# A minibinder against a Bacillota flavodoxin

The target was a flavodoxin from Bacillota: MNIFGQNINATQLNKTNSEWQNGYGTQSDGMDTNSNNEPAYRITESAKSIVIYFSRSGSTELVATKIAQETKSDILEIVNKKTYAANYRQTLNRANYERDNMIYPELNMEVPDLKQYKMIYLGFPIWAMTLSHPMTSFLQTYGSELSNKIIAPFMTEGGYGHGDSVQKIAKILKQQGAFGNRITPPLIIDGNKADKCDKTLNQWVKTVTINKFMS

The starting design was a helical minibinder of 93 residues: SDEDDKIENARLFKELVQEFNKGPARSYDKIYKLAKKLKKRNKGKSKKLVKLLEKLIKLLKEYEALGGQSVEVYIEIQKVNVKIAVVLGVDPQ

Backbone model:
Amino acid sequence: MNIFGQNINATQLNKTNSEWQNGYGTQSDGMDTNSNNEPAYRITESAKSIVIYFSRSGSTELVATKIAQETKSDILEIVNKKTYAANYRQTLNRANYERDNMIYPELNMEVPDLKQYKMIYLGFPIWAMTLSHPMTSFLQTYGSELSNKIIAPFMTEGGYGHGDSVQKIAKILKQQGAFGNRITPPLIIDGNKADKCDKTLNQWVKTVTINKFMS
Amino acid sequence: SDEDDKIENARLFKELVQEFNKGPARSYDKIYKLAKKLKKRNKGKSKKLVKLLEKLIKLLKEYEALGGQSVEVYIEIQKVNVKIAVVLGVDPQ
């Protein structure tokens, strides 16, 4: 997908309906999918919004790049120092260990100065009906830099809904000392239908950008 | 098998939360039946899961009695759902 002259190769990994419908997560490529390309990174001096996202199987990345194109936003992929394993069970075991011990993953990307952005689109897959752990790490590390931002969450999920993910964003921002945030209603996309989300995404973007005067 | 039990538990829980997520169109009777079936299947197998399902049923009854309008009870329901999802090992995506 081309975003302001930068080619961002956002590809959703194939998911069988049986695996998806049975409530198991998707086997990934072990590369926190970026289709063997560089992590998405486009920072300009002029954009007033940025899409910041984590993706494991590519579904969230596809939605993120569509939002960035529609809103003419900068884009930043959250990158883990250690990628999650391709094998679903191994990823699940790591995630359970992280949650049980409150030891969220170390990140490995440069985060620009966020002062220029009024609107932050935060994208993540839903893990166990809550935030994915790389998004938790991002909010814990950089949440103090997010005061006075409009936060627009978007997420891909496996049929369980978004759980407490939006409330968790608000809780972590408060714990990090951020203030003056407005969190919009989320965009919630079935992770197996991320390639068919344009109508819903377009309407959501209109809704959240019109509400900028409500802060 | 143990894997078949995990798959069926995940399927039942998915159906339960999908019914809850219907908002005003939800059937509390269907949700209670699904929660009770999950309890029965896991009695003697997971004391933690059974306790979580009991808490969920109590919160759902409170929520129903409040007309499905309490933000505070809604949040507590979702916290319990997160804990159940963790125990069942569902949806890292």

Its first and fourth helices met around the target's Met129, with helix 1 also lying against Tyr160. Its C-terminal tail ran past the target's Tyr88 and Trp127 and paired backbones with Ile126. All structures and binding changes described here were computed, and none was measured.

## Helix 4

The first trial put glutamate in place of the binder's Lys79, which grazed the target's Asp164. The predicted interface was about as good as before, and the edit was dropped. Glu79 found no steady partner, suggesting that the lysine had contributed little.

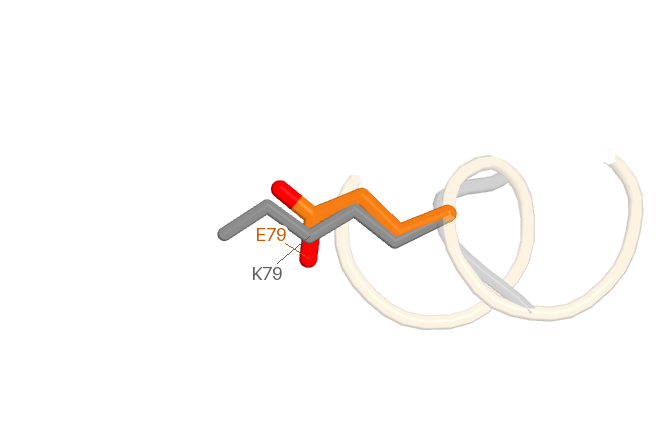
Glutamate in place of Lys79, with no target residue near enough to draw; close-ups show old side chains gray, new ones orange and target residues blue. Here and below, any dashes link polar atoms that lie close in one sampled model; the text counts only contacts that most of the models share.

Next came tyrosine in place of Gln78 and phenylalanine in place of Val82, which had rested on the target's Gly163 and Asp164, and Met129, Thr130 and Asp164, respectively. With both, the binder was predicted to bind less tightly. It sat differently, both rings now meeting the target's Phe4, perhaps because the original site lacked room for them.

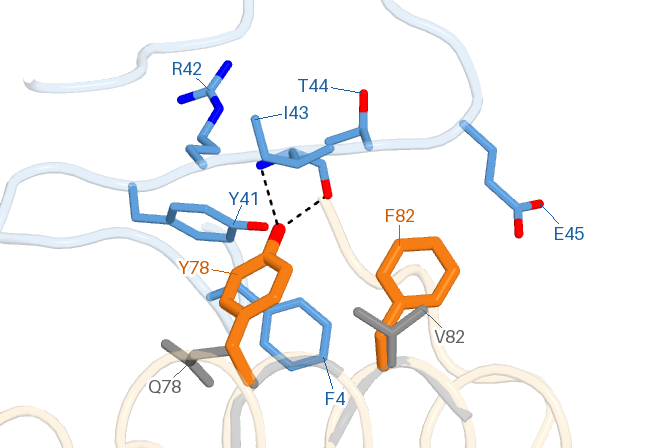
Tyrosine and phenylalanine in place of Gln78 and Val82, with target Phe4, Tyr41, Ile43 and Glu45.

## The tail and neighboring helices

Tyrosine in place of Phe13, which lay against the target's Met129 and Tyr160, was paired with valine in place of Asp91, whose backbone bonded to target Gly23. Relative to the start, this made a far poorer binder in prediction. No reliable pose emerged, so contacts could not explain the loss.

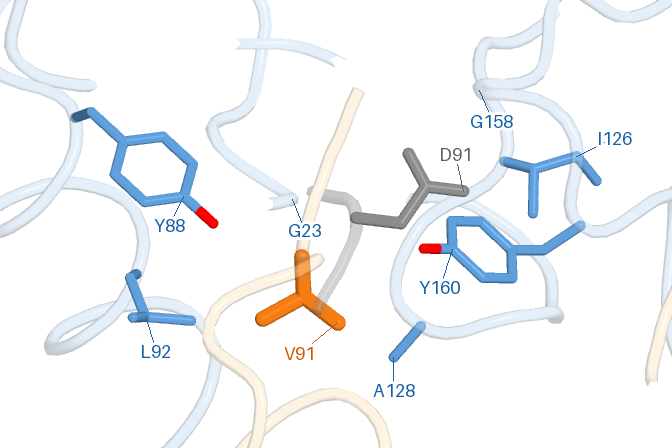
Valine in place of Asp91, with target Gly23, Ala128, Gly158 and Tyr160.

Phenylalanine then went in place of Pro92, which touched the target's Tyr88 and Trp127. The edit greatly strengthened predicted binding and was carried forward. Phe92 kept both partners, reached the target's Leu92 and Ala95, and made a backbone hydrogen bond to Arg56. The ring probably filled a hydrophobic pocket that proline had only begun to occupy.

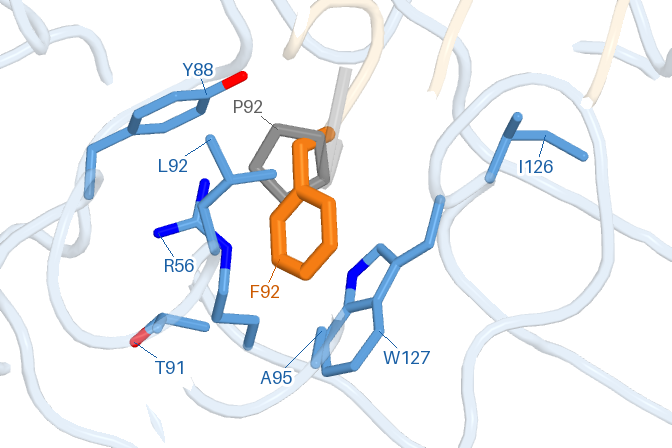
Phenylalanine in place of Pro92, with target Arg56, Tyr88, Leu92, Ala95 and Trp127.

Phenylalanine in place of Ala85, which sat against the target's Ala128 and Met129, brought a large predicted loss of affinity. The ring added contact with target Tyr160, but the tail lost a backbone bond to Ala128. Bulk here probably crowded the neighboring tail.

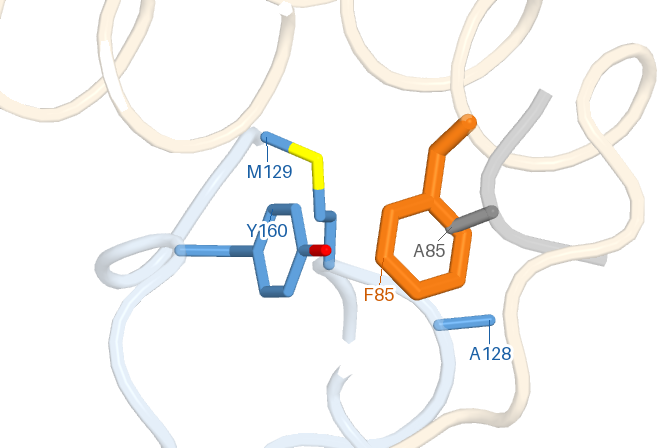
Phenylalanine in place of Ala85, with target Ala128, Met129 and Tyr160.

Leucine was tried in place of Phe92, the ring among the target's Tyr88, Leu92, Ala95 and Trp127. The predicted interface was worse than that of the best design so far. Leucine retained most partners and added others but no longer reached Ala95, suggesting that a longer, flat side chain fitted better.

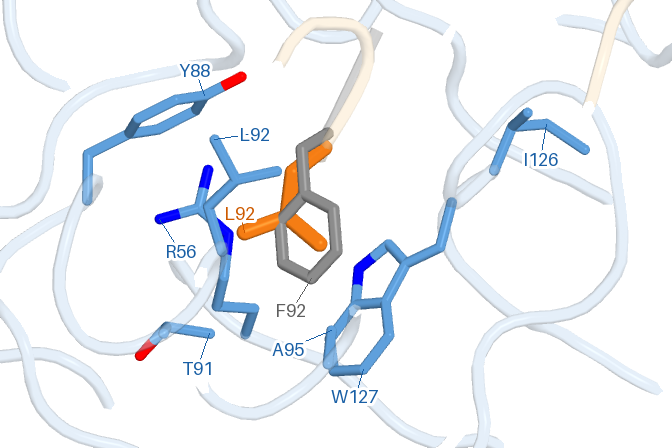
Leucine in place of Phe92, with target Tyr88, Thr91, Leu92, Ala95 and Trp127.

With isoleucine in place of Val17, which touched the target's Met129 and Tyr160, the modelled binder held on about as tightly, and valine stayed. Isoleucine met the same residues, so its extra carbon apparently added little.

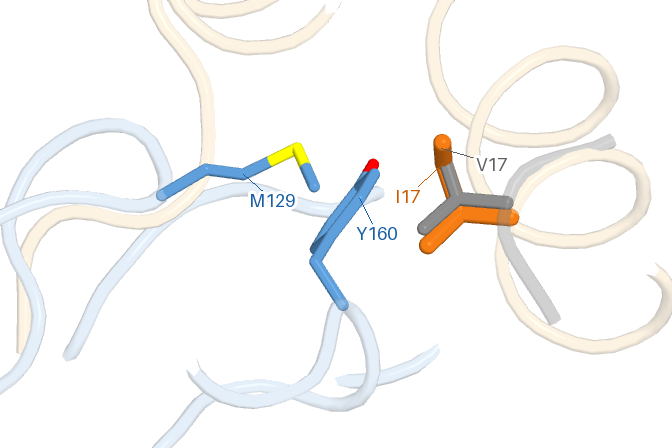
Isoleucine in place of Val17, with target Met129 and Tyr160.

The next trial put glutamate in place of Val86, which leaned on the target's Arg99, and leucine in place of Gln93, which lay among target Trp20, Pro125 and Thr156 and bonded through its backbone to Arg56, Ile126 and Trp127. Together they made a far poorer predicted binder. The pose shifted: Glu86 formed no salt bridge with Arg99, and Leu93 moved toward target Tyr88. Losing the terminal anchor may have mattered, though neither edit was tested alone.

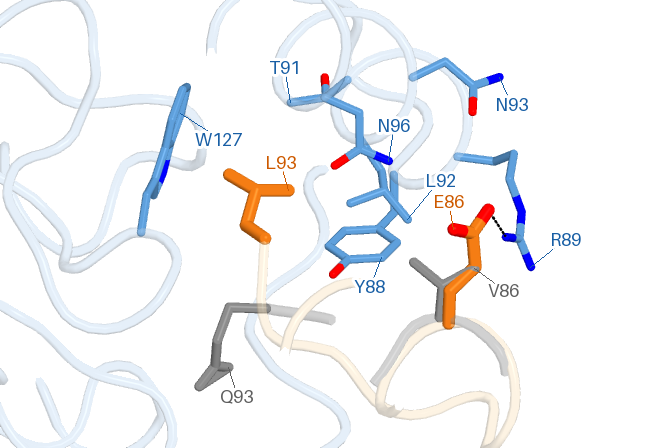
Glutamate and leucine in place of Val86 and Gln93, with target Tyr88, Leu92, Asn96 and Trp127.

Phenylalanine in place of Tyr63, which had no steady target contact, came with tyrosine in place of Phe92, in the pocket by target Tyr88 and Trp127. The pair strengthened predicted binding, and both edits were kept. Tyr92 preserved the packing, added target Ala128 and hydrogen-bonded to Arg99, while Phe63 stayed off the interface. The new hydroxyl was a plausible cause, but an indirect effect of Phe63 could not be excluded.

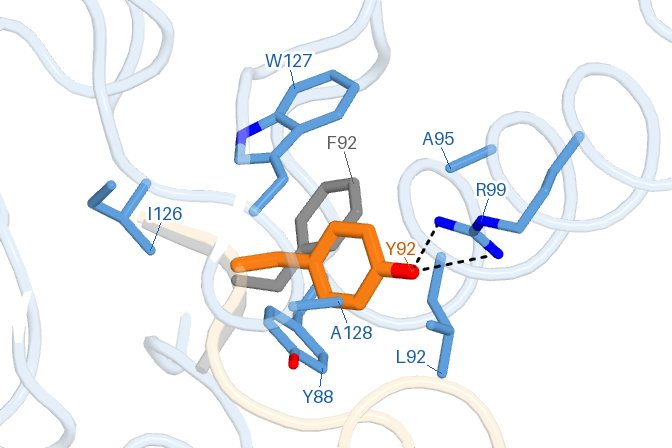
Tyrosine in place of Phe92, with target Tyr88, Ala95, Arg99, Trp127 and Ala128.

## Helix 1 and the shared interface

Methionine in place of Lys14, which lay along the target's Asn22, Gly159 and Tyr160 and bonded to the Gly158 backbone, left predicted affinity about level and was not kept. Methionine lost that bond but preserved the packing and reached target Asn17, so the charge seemed dispensable.

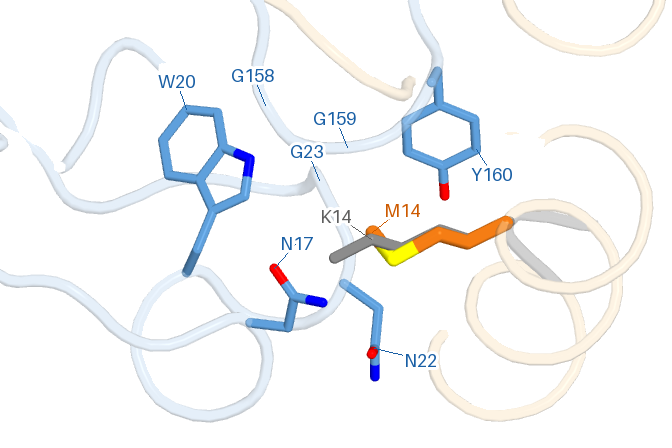
Methionine in place of Lys14, with target Asn17, Asn22, Gly159 and Tyr160.

Tyrosine went in place of Val90, which touched the target's Gly23, Tyr24 and Tyr160, and proline in place of Tyr92, the pocket residue bonded to target Arg99. The predicted interface was far worse than that of the best design so far. Tyr90 turned toward target Trp127 and Ala128, and proline gave up Ala95 and Arg99. That echoed the earlier comparison with proline, although Tyr90 may have shared the cost.

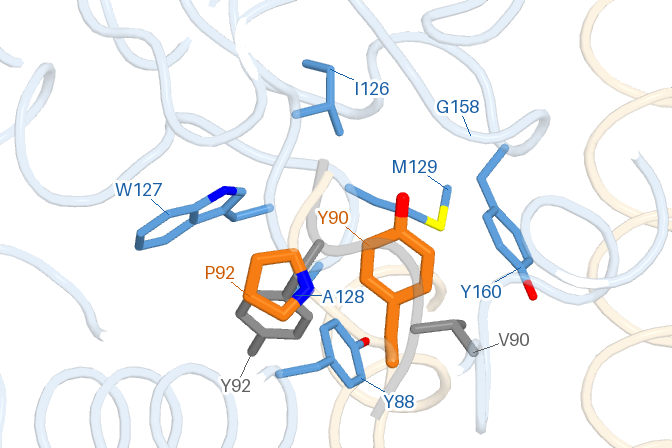
Tyrosine and proline in place of Val90 and Tyr92, with target Tyr88, Trp127, Ala128 and Tyr160.

With tryptophan in place of Arg11, which touched the target's Asn22, and glutamate in place of Ala85, beside target Ala128 and Met129, the binder was expected to bind far less tightly. Trp11 only brushed target Gln21, and Glu85 lost Ala128. A larger, charged group probably suited that close, nonpolar spot badly, though the edits were not separated.

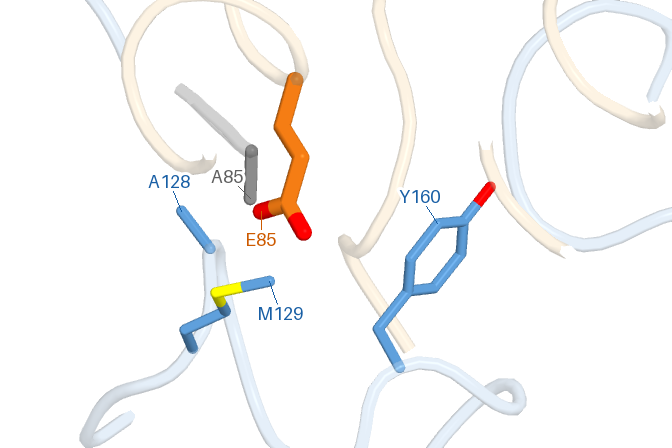
Glutamate in place of Ala85, with target Ala128, Met129 and Tyr160.

Asparagine in place of Arg11, again the neighbor of target Asn22, gave a roughly equivalent predicted binder, and arginine stayed. Asn11 had no steady partner, suggesting that this contact was peripheral.

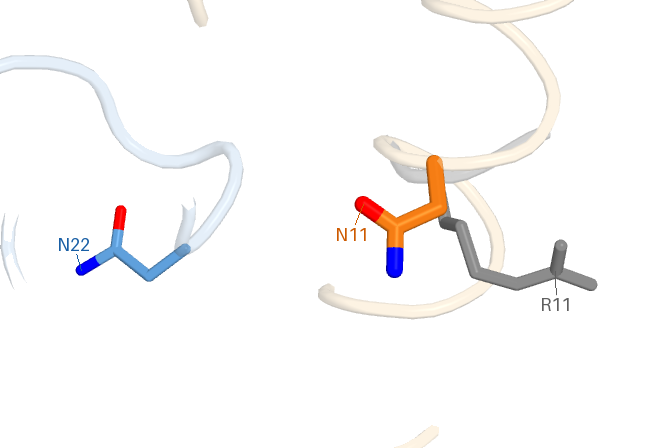
Asparagine in place of Arg11, with target Asn22.

Asparagine in place of Asp91, which bonded to the target's Ala128 and Gly158 backbones near Glu157, accompanied phenylalanine in place of Gln93, now also bonded to target Gln12. The pair greatly weakened predicted binding. Asn91 removed the like-charge pairing with Glu157 but lost the Gly158 bond, while Phe93 kept some packing and none of its hydrogen bonds. Those polar losses probably outweighed any relief from repulsion.

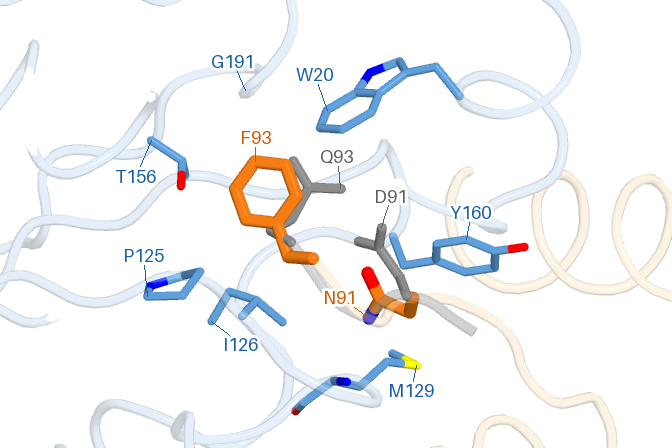
Asparagine and phenylalanine in place of Asp91 and Gln93, with target Trp20, Ile126, Thr156 and Tyr160.

Isoleucine in place of Ala10, whose backbone bonded to the target's Tyr160, and asparagine in place of Val86, against target Arg99, brought a large predicted loss of affinity. Asn86 gained a hydrogen bond to Arg99, but Ile10 lost the Tyr160 bond and met target Asn22, which the binder's Arg11 and Lys14 no longer touched. Isoleucine may have nudged helix 1 aside, but either edit could have been responsible.

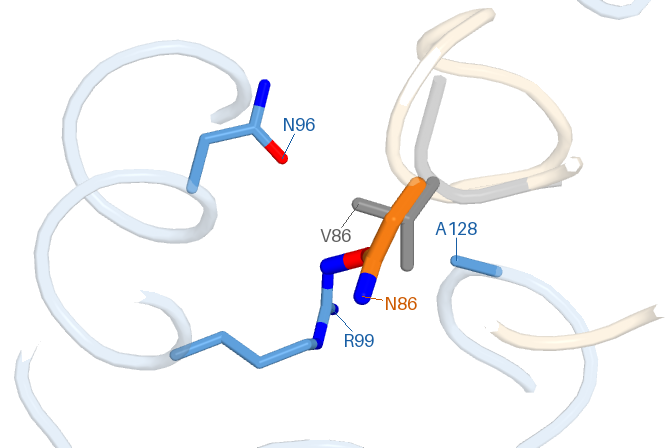
Asparagine in place of Val86, with target Asn96, Arg99 and Ala128.

## What the target wants

The best design overall carried phenylalanine in place of Tyr63 and tyrosine in place of Pro92, and was predicted to bind far better than the start: SDEDDKIENARLFKELVQEFNKGPARSYDKIYKLAKKLKKRNKGKSKKLVKLLEKLIKLLKEFEALGGQSVEVYIEIQKVNVKIAVVLGVDYQ

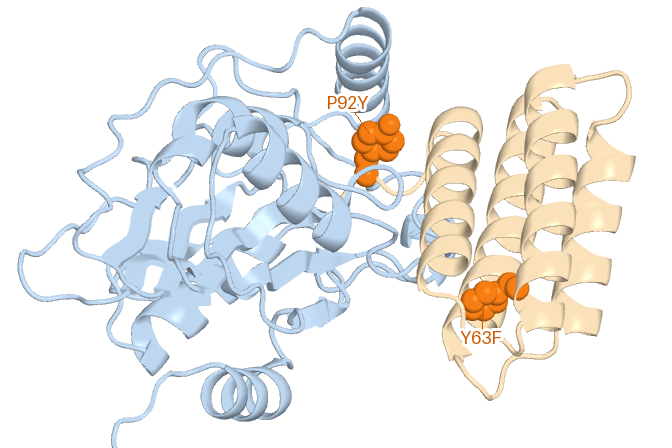
The final complex, with the target pale blue, the binder pale orange and the side chains changed from the start as orange spheres.

The predictions most clearly favor an aromatic residue at binder position 92, filling the pocket of target Tyr88, Leu92, Ala95 and Trp127, probably best as a tyrosine reaching Arg99. They also favor a small residue at 85, against target Ala128 and Met129.

On evidence from paired edits only, they favor keeping the binder's hydrogen-bonding Asp91 and Gln93, small Ala10, Phe13 against target Met129 and Tyr160, and compact valines at 82, 86 and 90. Binder positions 11, 14, 17 and 79 each tolerated a substitution without predicted gain. The changes to avoid are proline or leucine at 92, bulk at 85 and, more tentatively, rings on helix 4 at 78 and 82 or a hydrophobic residue at 93.